Target, the bacteriocin immunity protein of Leuconostoc fallax: MKNKRMDAVLEAFNNAYNDPAAMAFPGIADILTKYQPKMNHTAINRSVISALGHDLHIYALLNLGKTSETVNTLIVALGRSWDQDNFAKGISLTLF

Starting binder, an 80-residue minibinder: SKEEIIKKVIELLEEAAKSNDYSSVKDIARFVLKQGLDEDDIREIAKQVVEKFGDNYRILFLAYDLLRLVKLFEEKKENQ

Predicted structure:
């Protein structure tokens, strides 16, 4: 079953995973490599999204948001996929 | 004091998450800028959010959005 937000997560993950700037951050490289086997339509689910989003948000917060643009895009996509109603309405407007 | 300001910021983030009030993140960012917090203060906010709310995905994301908004507002203020 397709979900636009899950498709956005898979695309954003692929972009970050293949981005040398993102992978240059050791914590990011470790996190993305950990979840890469589950980043496909067969394996992806809400548990995977929650765990990946949790790891990336903690790293990004402790690194004061100093990540790549591709990782920032992935973090936003994960948040939108996690919090269906309120997050999608409010946070998109707040970012710009 | 800076400790009181940081505590207030964290309280405001928690309340915004509980109330589903995403527009308050902008007001929190303006509050942070008005207080003149430095990078070490911002790092302390991030550390306390992770320590206290590491299992609360919504607060984690709102805090991340707050930090990005503070940086954006600082850049716009300096350029205008």
């Amino acid at each position: 079953m397709k979900n636009k937000r899950m498709d956005a997560v898979l695309e954003a993950f692929n972009n970050a995973y293949n981005d040398p700037a993102a992978m240059a951050f050791p914590g990011i490289a470790d996190i993305l490599t950990k979840y890469q086997p589950k980043m496909n339509h067969t394996a992806i689910n809400r548990s995977v999204i929650s765990a990946l989003g949790h790891d990336l948000h903690i790293y990004a917060l402790l690194n004061l948001g100093k990540t790549s643009e591709t990782v920032n895009t992935l973090i936003v996509a994960l948040g939108r996929s996690w919090d269906q109603d309120n997050f999608a309405k409010g946070i998109s407007l707040t970012l710009f | 004091s800076k400790e009181e300001i940081i505590k207030k910021v964290i309280e405001l983030l928690e309340e915004a998450a509980k109330s589903n009030d995403y527009s308050s993140v902008k007001d929190i960012a303006r509050f942070v800028l008005k207080q003149g917090l430095d990078e070490d203060d911002i790092r302390e906010i991030a550390k306390q959010v992770v320590e206290k709310f590491g299992d609360n995905y919504r607060i984690l994301f709102l805090a991340y959005d707050l930090l990005r908004l503070v940086k954006l507002f600082e850049e716009k203020k300096e350029n205008q």

The site was largely helical, spanning target residues I49 to F87, with a loop at L64 to K66. The binder approached it mainly with helices 3 and 4. All structures and binding effects here are model predictions, and experiments might show otherwise.

## Design 1

Should A to L at position 63 and R to Y at 68 be made, predicted recognition of the target will deteriorate. Binder A63 and R68 had only grazed target L61 and L95, respectively, and the variant had no reliable pose. Added bulk may have been hard to accommodate.

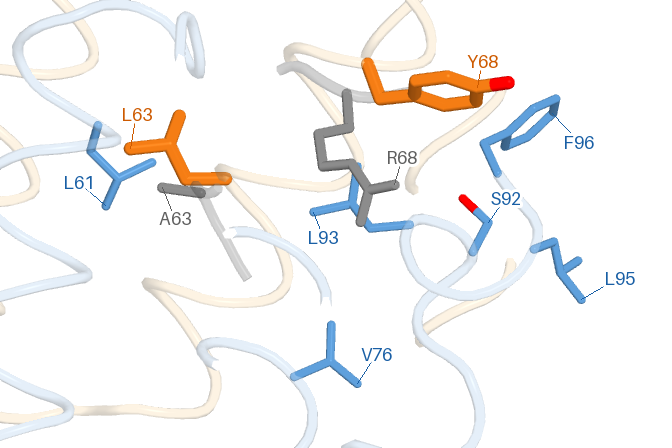
R68Y and A63L near target L61 and L95, with old side chains gray, new ones orange and target residues blue. In every panel, a dashed line is a polar contact in that particular model; the description keeps to bonds found in a majority of the models.

## Design 2

Modeled here were A to M at position 46 and L to F at 69, which appeared to enhance binding. Binder M46 lay against target L61, as alanine had, perhaps covering it more fully with its flexible, nonpolar chain. Binder position 69 lost its contact with target T94. Both substitutions entered the baseline.

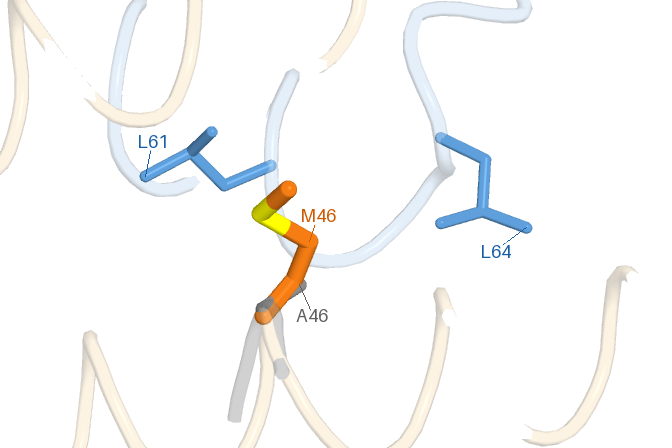
A46M beside target L61 and L64.

## Design 3

With V to I at position 50 and F to V at 69, the binder was predicted to grip about as tightly as the baseline. Isoleucine met the same target residues as valine, I58, L61 and L62, while binder position 69 remained unengaged. Neither substitution was kept.

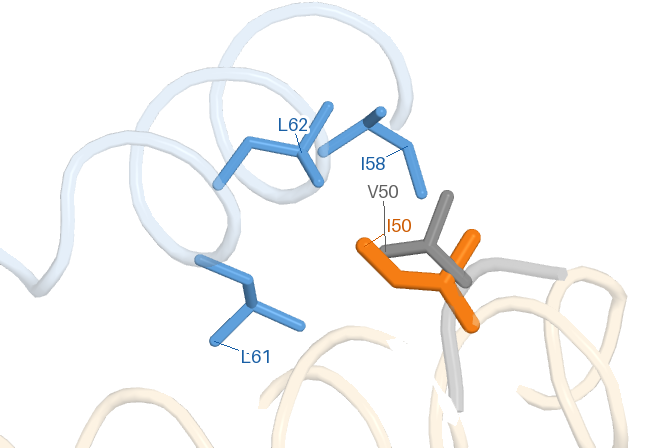
V50I with target I58, L61 and L62.

## Design 4

Consider L to A at position 60 and L to I at 67: predicted affinity fell sharply, and no dependable pose emerged. Binder L60 had packed against target I58 and L61, and binder L67 against target L64. Shortening one and moving the other's branch point probably undermined this hydrophobic patch.

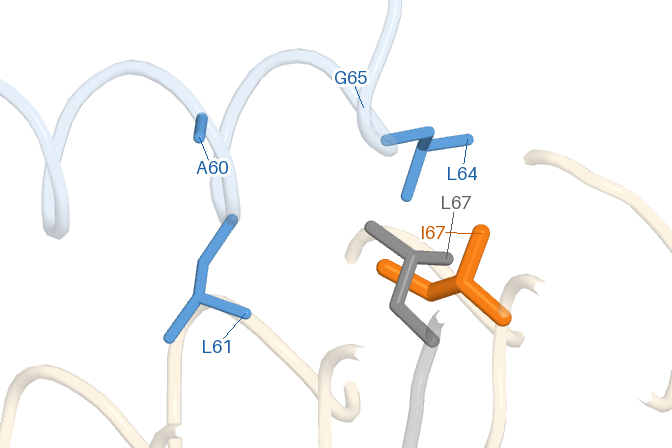
L67I near target L61 and L64.

## Design 5

For predicted binding, M to Y at position 46 with K to W at 71 was harmful. Tyrosine still touched target L61. Tryptophan kept lysine's hydrogen bond to the backbone of target L64 and added packing there, so the contacts did not explain the decline.

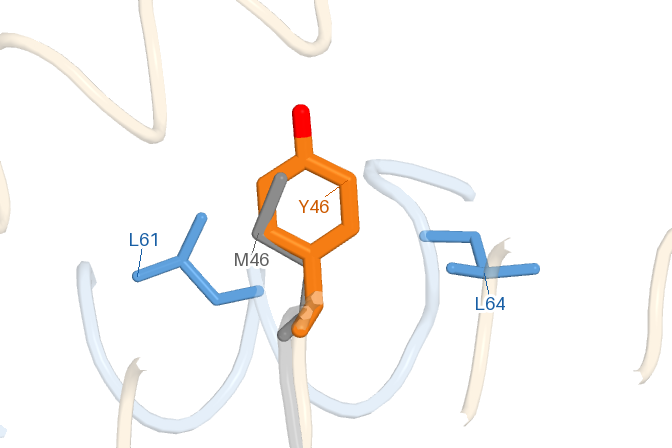
M46Y beside target L61 and L64.

## Design 6

Should M to E at position 46 and A to V at 63 be made, predicted recognition will deteriorate severely. Both binder residues had rested on target L61, and the variant could not be placed reliably. A charge against that leucine, or branching at position 63, could have been responsible.

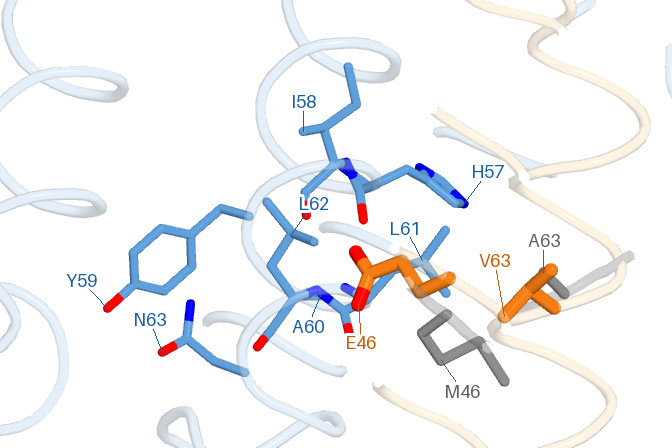
M46E and A63V laid onto the earlier pose, around target L61.

## Design 7

This model carried E to W at position 39 and Y to Q at 64, and binding appeared impaired. Tryptophan stayed on target L64 but forfeited the salt bridge to target K66. Binder Y64 had packed against target H57, A60, L61 and I75 and hydrogen-bonded to N72. Glutamine offered only a hydrogen bond to target H57 and contact with F96, probably a poor exchange for the ring.

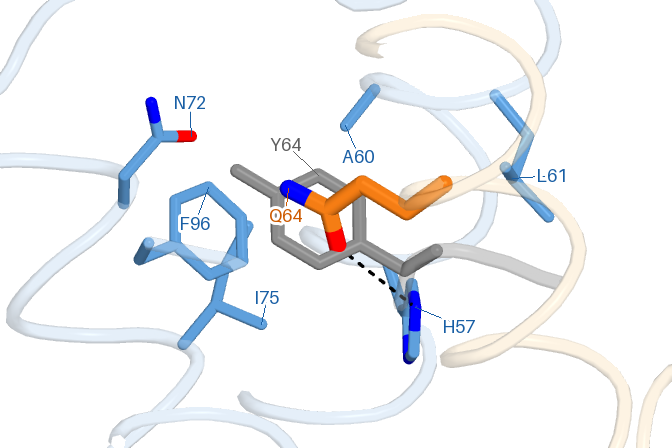
Y64Q among target H57, A60, N72, I75 and F96.

## Design 8

Once Y to R at position 64 and R to K at 68 were made, the predicted grip was far looser than the baseline's. Binder R64 merely brushed target L61, giving up tyrosine's packing and hydrogen bond, while position 68 stayed marginal. Losing the ring seemed the likelier cause.

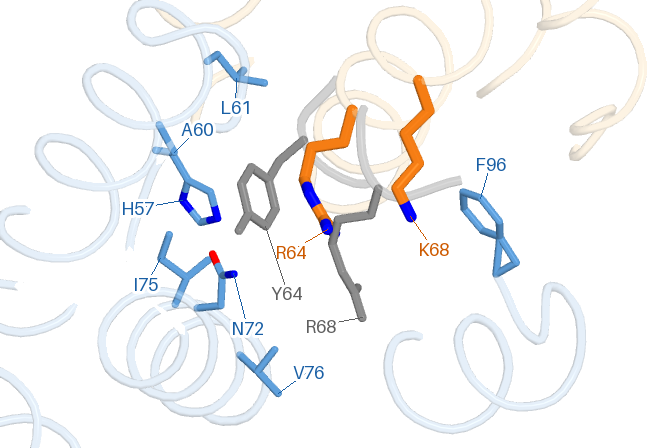
Y64R and R68K near target L61, I75, V76 and F96.

## Design 9

Consider Y to I at position 22 and E to Q at 39: predicted affinity hardly moved. Isoleucine lost tyrosine's contacts with target F87 and I91, and glutamine kept target L64 but lost the K66 salt bridge. Those lost interactions looked dispensable, though new contacts from binder Y57 and R58 may have compensated. The baseline stood.

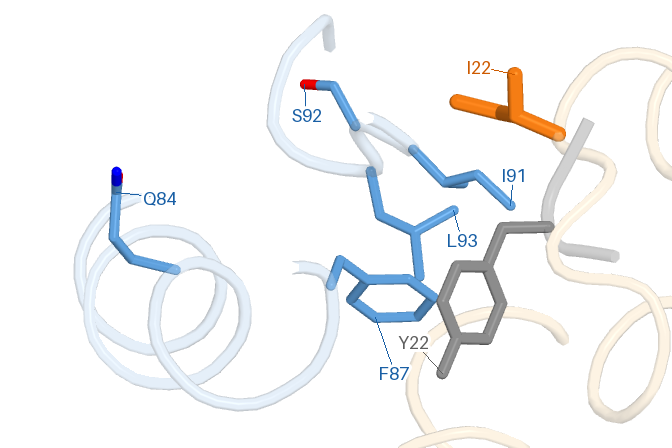
Y22I near target F87 and I91.

## Design 10

For computed binding, S to L at position 23 with M to V at 46 was very harmful. Binder position 23 made no steady contact either way. Valine touched target L62 as well as L61, so lost contact there was no explanation; its β-branched shape may have suited helix 3 poorly.

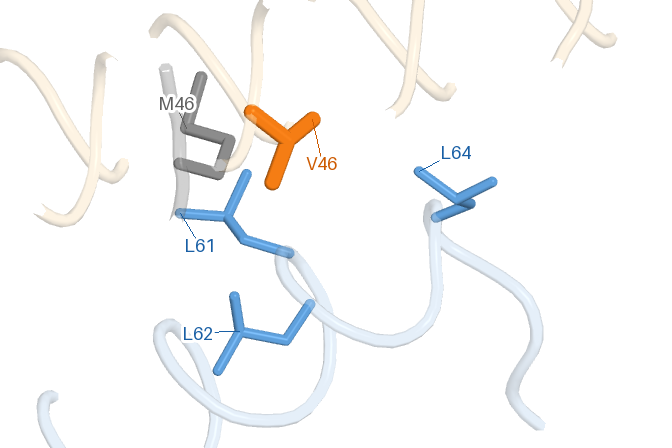
M46V with target L61, L62 and L64.

## Design 11

Should R to A at position 30 and L to M at 62 be made, predicted recognition will continue essentially unaltered. Binder R30 had no steady partner, and binder L62 only skimmed target I91. Neither replacement engaged the target, and neither was kept.

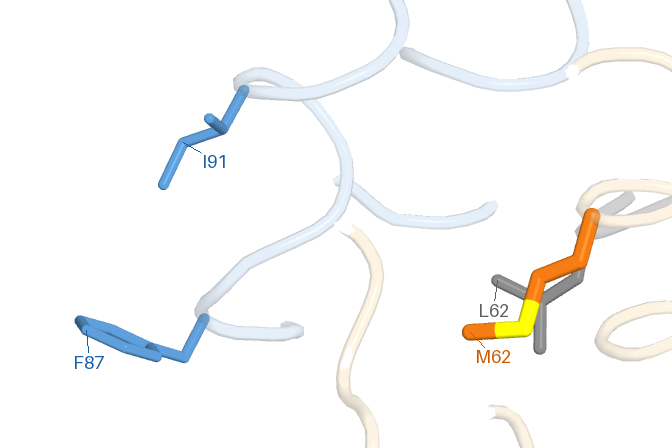
L62M near target F87 and I91.

## Design 12

Modeled next were D to P at position 55 and Y to E at 64, which appeared to impair binding greatly, leaving no trustworthy pose. Glutamate put a charge where the ring had met target A60, L61 and I75. Proline may also have strained the binder's loop, where aspartate had grazed target H54.

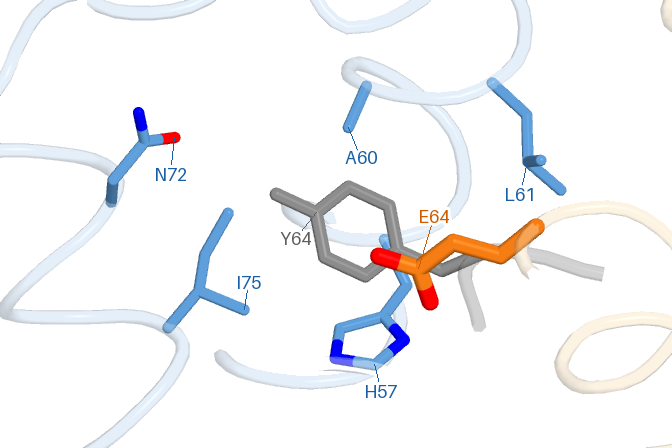
Y64E among target H57, A60, L61, N72 and I75.

## Design 13

With F to H at position 61 and Y to F at 64, the binder was predicted to grip more tightly than the baseline. The pose shifted. Histidine kept target G79, gave up W82 and F87, and hydrogen-bonded to target H57. Binder F64 packed against target A60, N72 and I75 without tyrosine's hydrogen bond. The new polar pairing and the more hydrophobic ring could each have helped, and both joined the baseline.

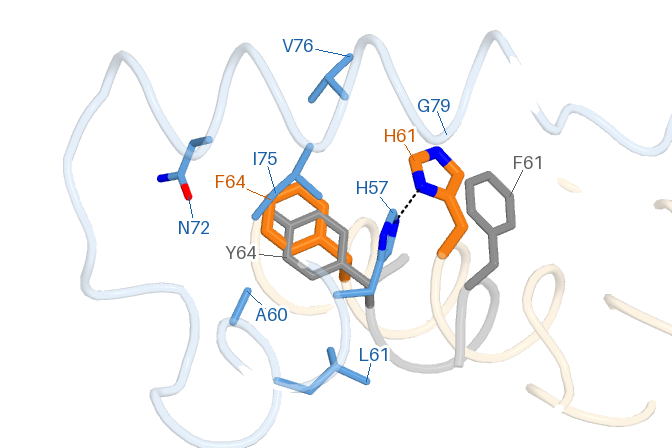
Y64F and F61H with target H57, A60, N72, I75 and G79.

## Design 14

Consider R to A at position 58 and A to E at 63: predicted affinity dropped steeply, with no credible pose. Binder R58 had scarcely reached target F87, whereas binder A63 sat against target L61. Every larger residue tried at 63 had now accompanied a lost pose, suggesting a tight space.

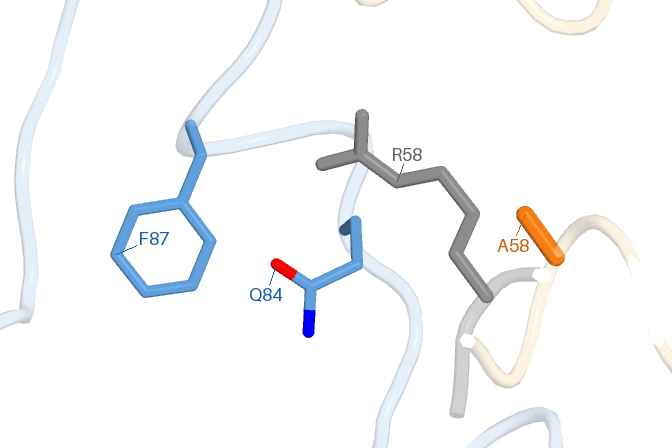
R58A laid onto the earlier pose, near target Q84 and F87.

## Design 15

For predicted binding, I to L at position 42 with Y to F at 57 was beneficial. Leucine packed against target L64, which isoleucine had only brushed. Binder Y57 had rested on target W82 alone; phenylalanine also reached target S50, G53, H54, H57 and G79. Without the hydroxyl, the ring presumably settled closer to the two glycines. Both substitutions were carried forward.

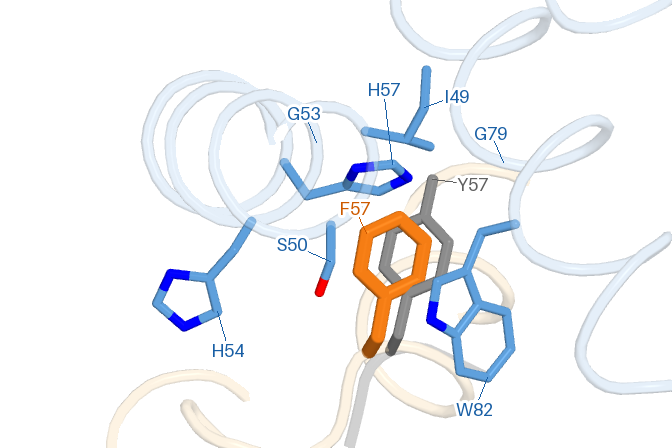
Y57F among target S50, G53, H54, H57, G79 and W82.

## Design 16

Should R to K at position 58 and F to Y at 64 be made, predicted recognition will deteriorate. Lysine packed on target W82, which arginine had only grazed. Tyrosine retained target A60 and I75 and regained the N72 hydrogen bond, which perhaps did not repay the cost of desolvating its hydroxyl.

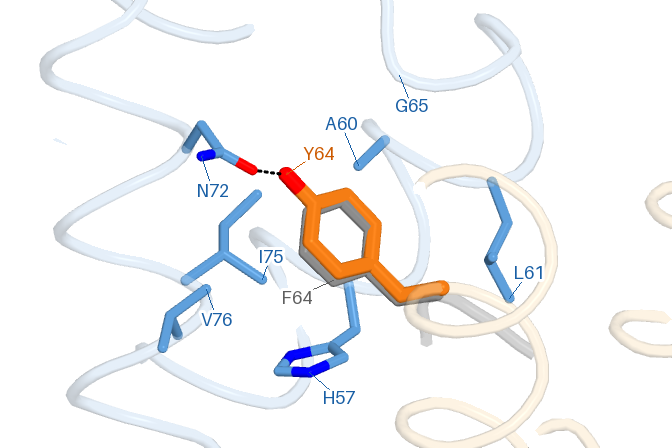
F64Y with target A60, N72 and I75.

## Design 17

This model combined L to M at position 42 and F to I at 64, and binding appeared badly impaired. Methionine preserved the contact with target L64. Isoleucine touched target A60 and L61 but missed N72 and I75, suggesting that position 64 needed a ring's reach as well as hydrophobicity.

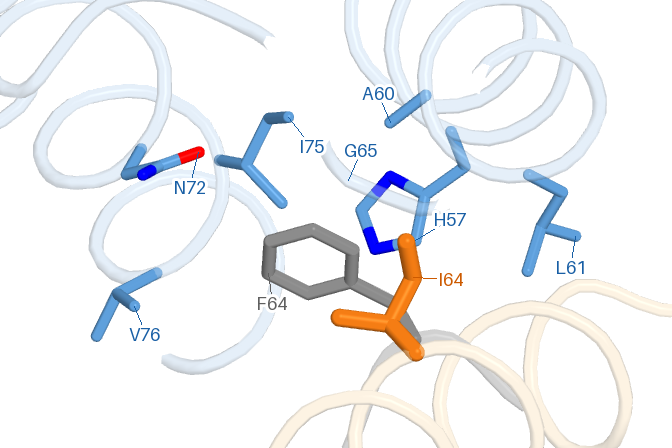
F64I among target A60, L61, N72 and I75.

## Design 18

Once F to V at position 57 and L to V at 60 were made, the predicted grip was looser than the baseline's. Binder V60 kept target H57 and L61 and added I58, but V57 retained only target W82. The pose shifted and binder H61 lost its hydrogen bond, plausibly because the neighboring ring was gone.

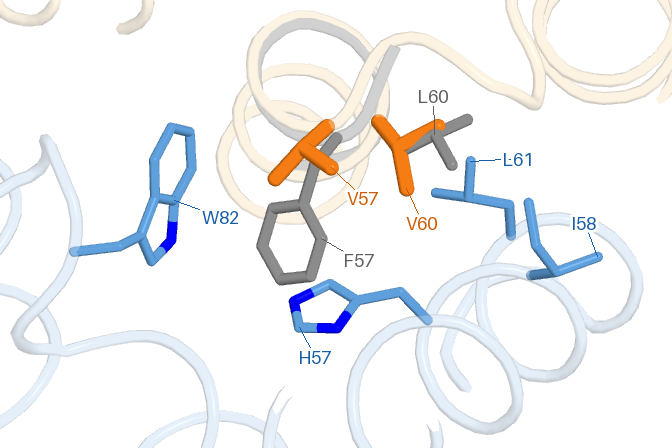
F57V and L60V near target H57, I58, L61 and W82, with the old binder laid onto the new pose.

## Design 19

Consider R to V at position 43 and L to K at 60: predicted affinity was about the same. Valine stayed on target L64, shedding both a hydrogen bond to target L62's backbone and a likely repulsion from K66. Lysine packed against target H57, I58 and L61, its hydrocarbon stem apparently standing in for leucine. Neither was kept.

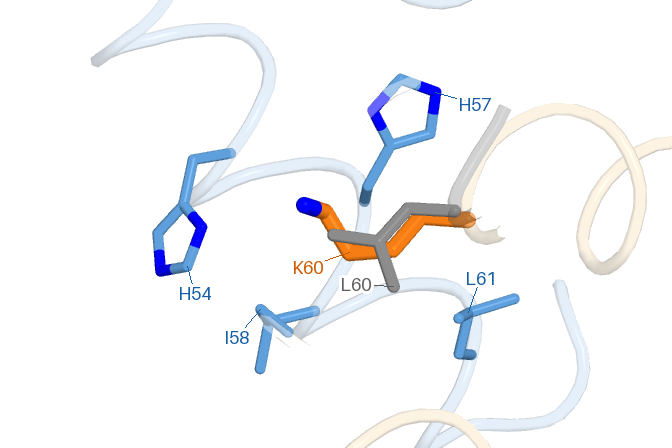
L60K with target H57, I58 and L61.

## What the predictions favor

The best was design 15, carrying L42, M46, F57, H61, F64 and F69. It had a confidently modeled interface and far better predicted binding than the start.

Final sequence: SKEEIIKKVIELLEEAAKSNDYSSVKDIARFVLKQGLDEDDLREIMKQVVEKFGDNFRILHLAFDLLRFVKLFEEKKENQ

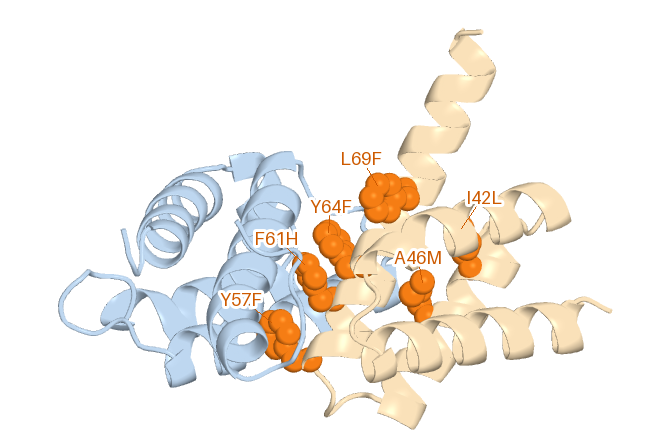
The final complex, with the target pale blue, the binder pale orange and side chains that differ from the start as orange spheres.

Because substitutions came in pairs, individual preferences remain inferences. The predictions favor two phenylalanines on binder helix 4: one at 57, spanning target G53, G79 and W82, and one at 64, against target A60, N72 and I75. Between them, they favor histidine at 61, hydrogen-bonded to target H57.

Around target I58, L61, L62 and L64, they favor an aliphatic surface: binder L42, M46, V50 or I50, L67, a small A63, and a long side chain at 60, whether leucine or lysine. Binder positions 22, 30, 43, 62 and 69 looked more forgiving.

They argue against enlarging binder position 63, shortening 60, putting tyrosine, valine or glutamate at 46, and giving up the ring at 57 or 64.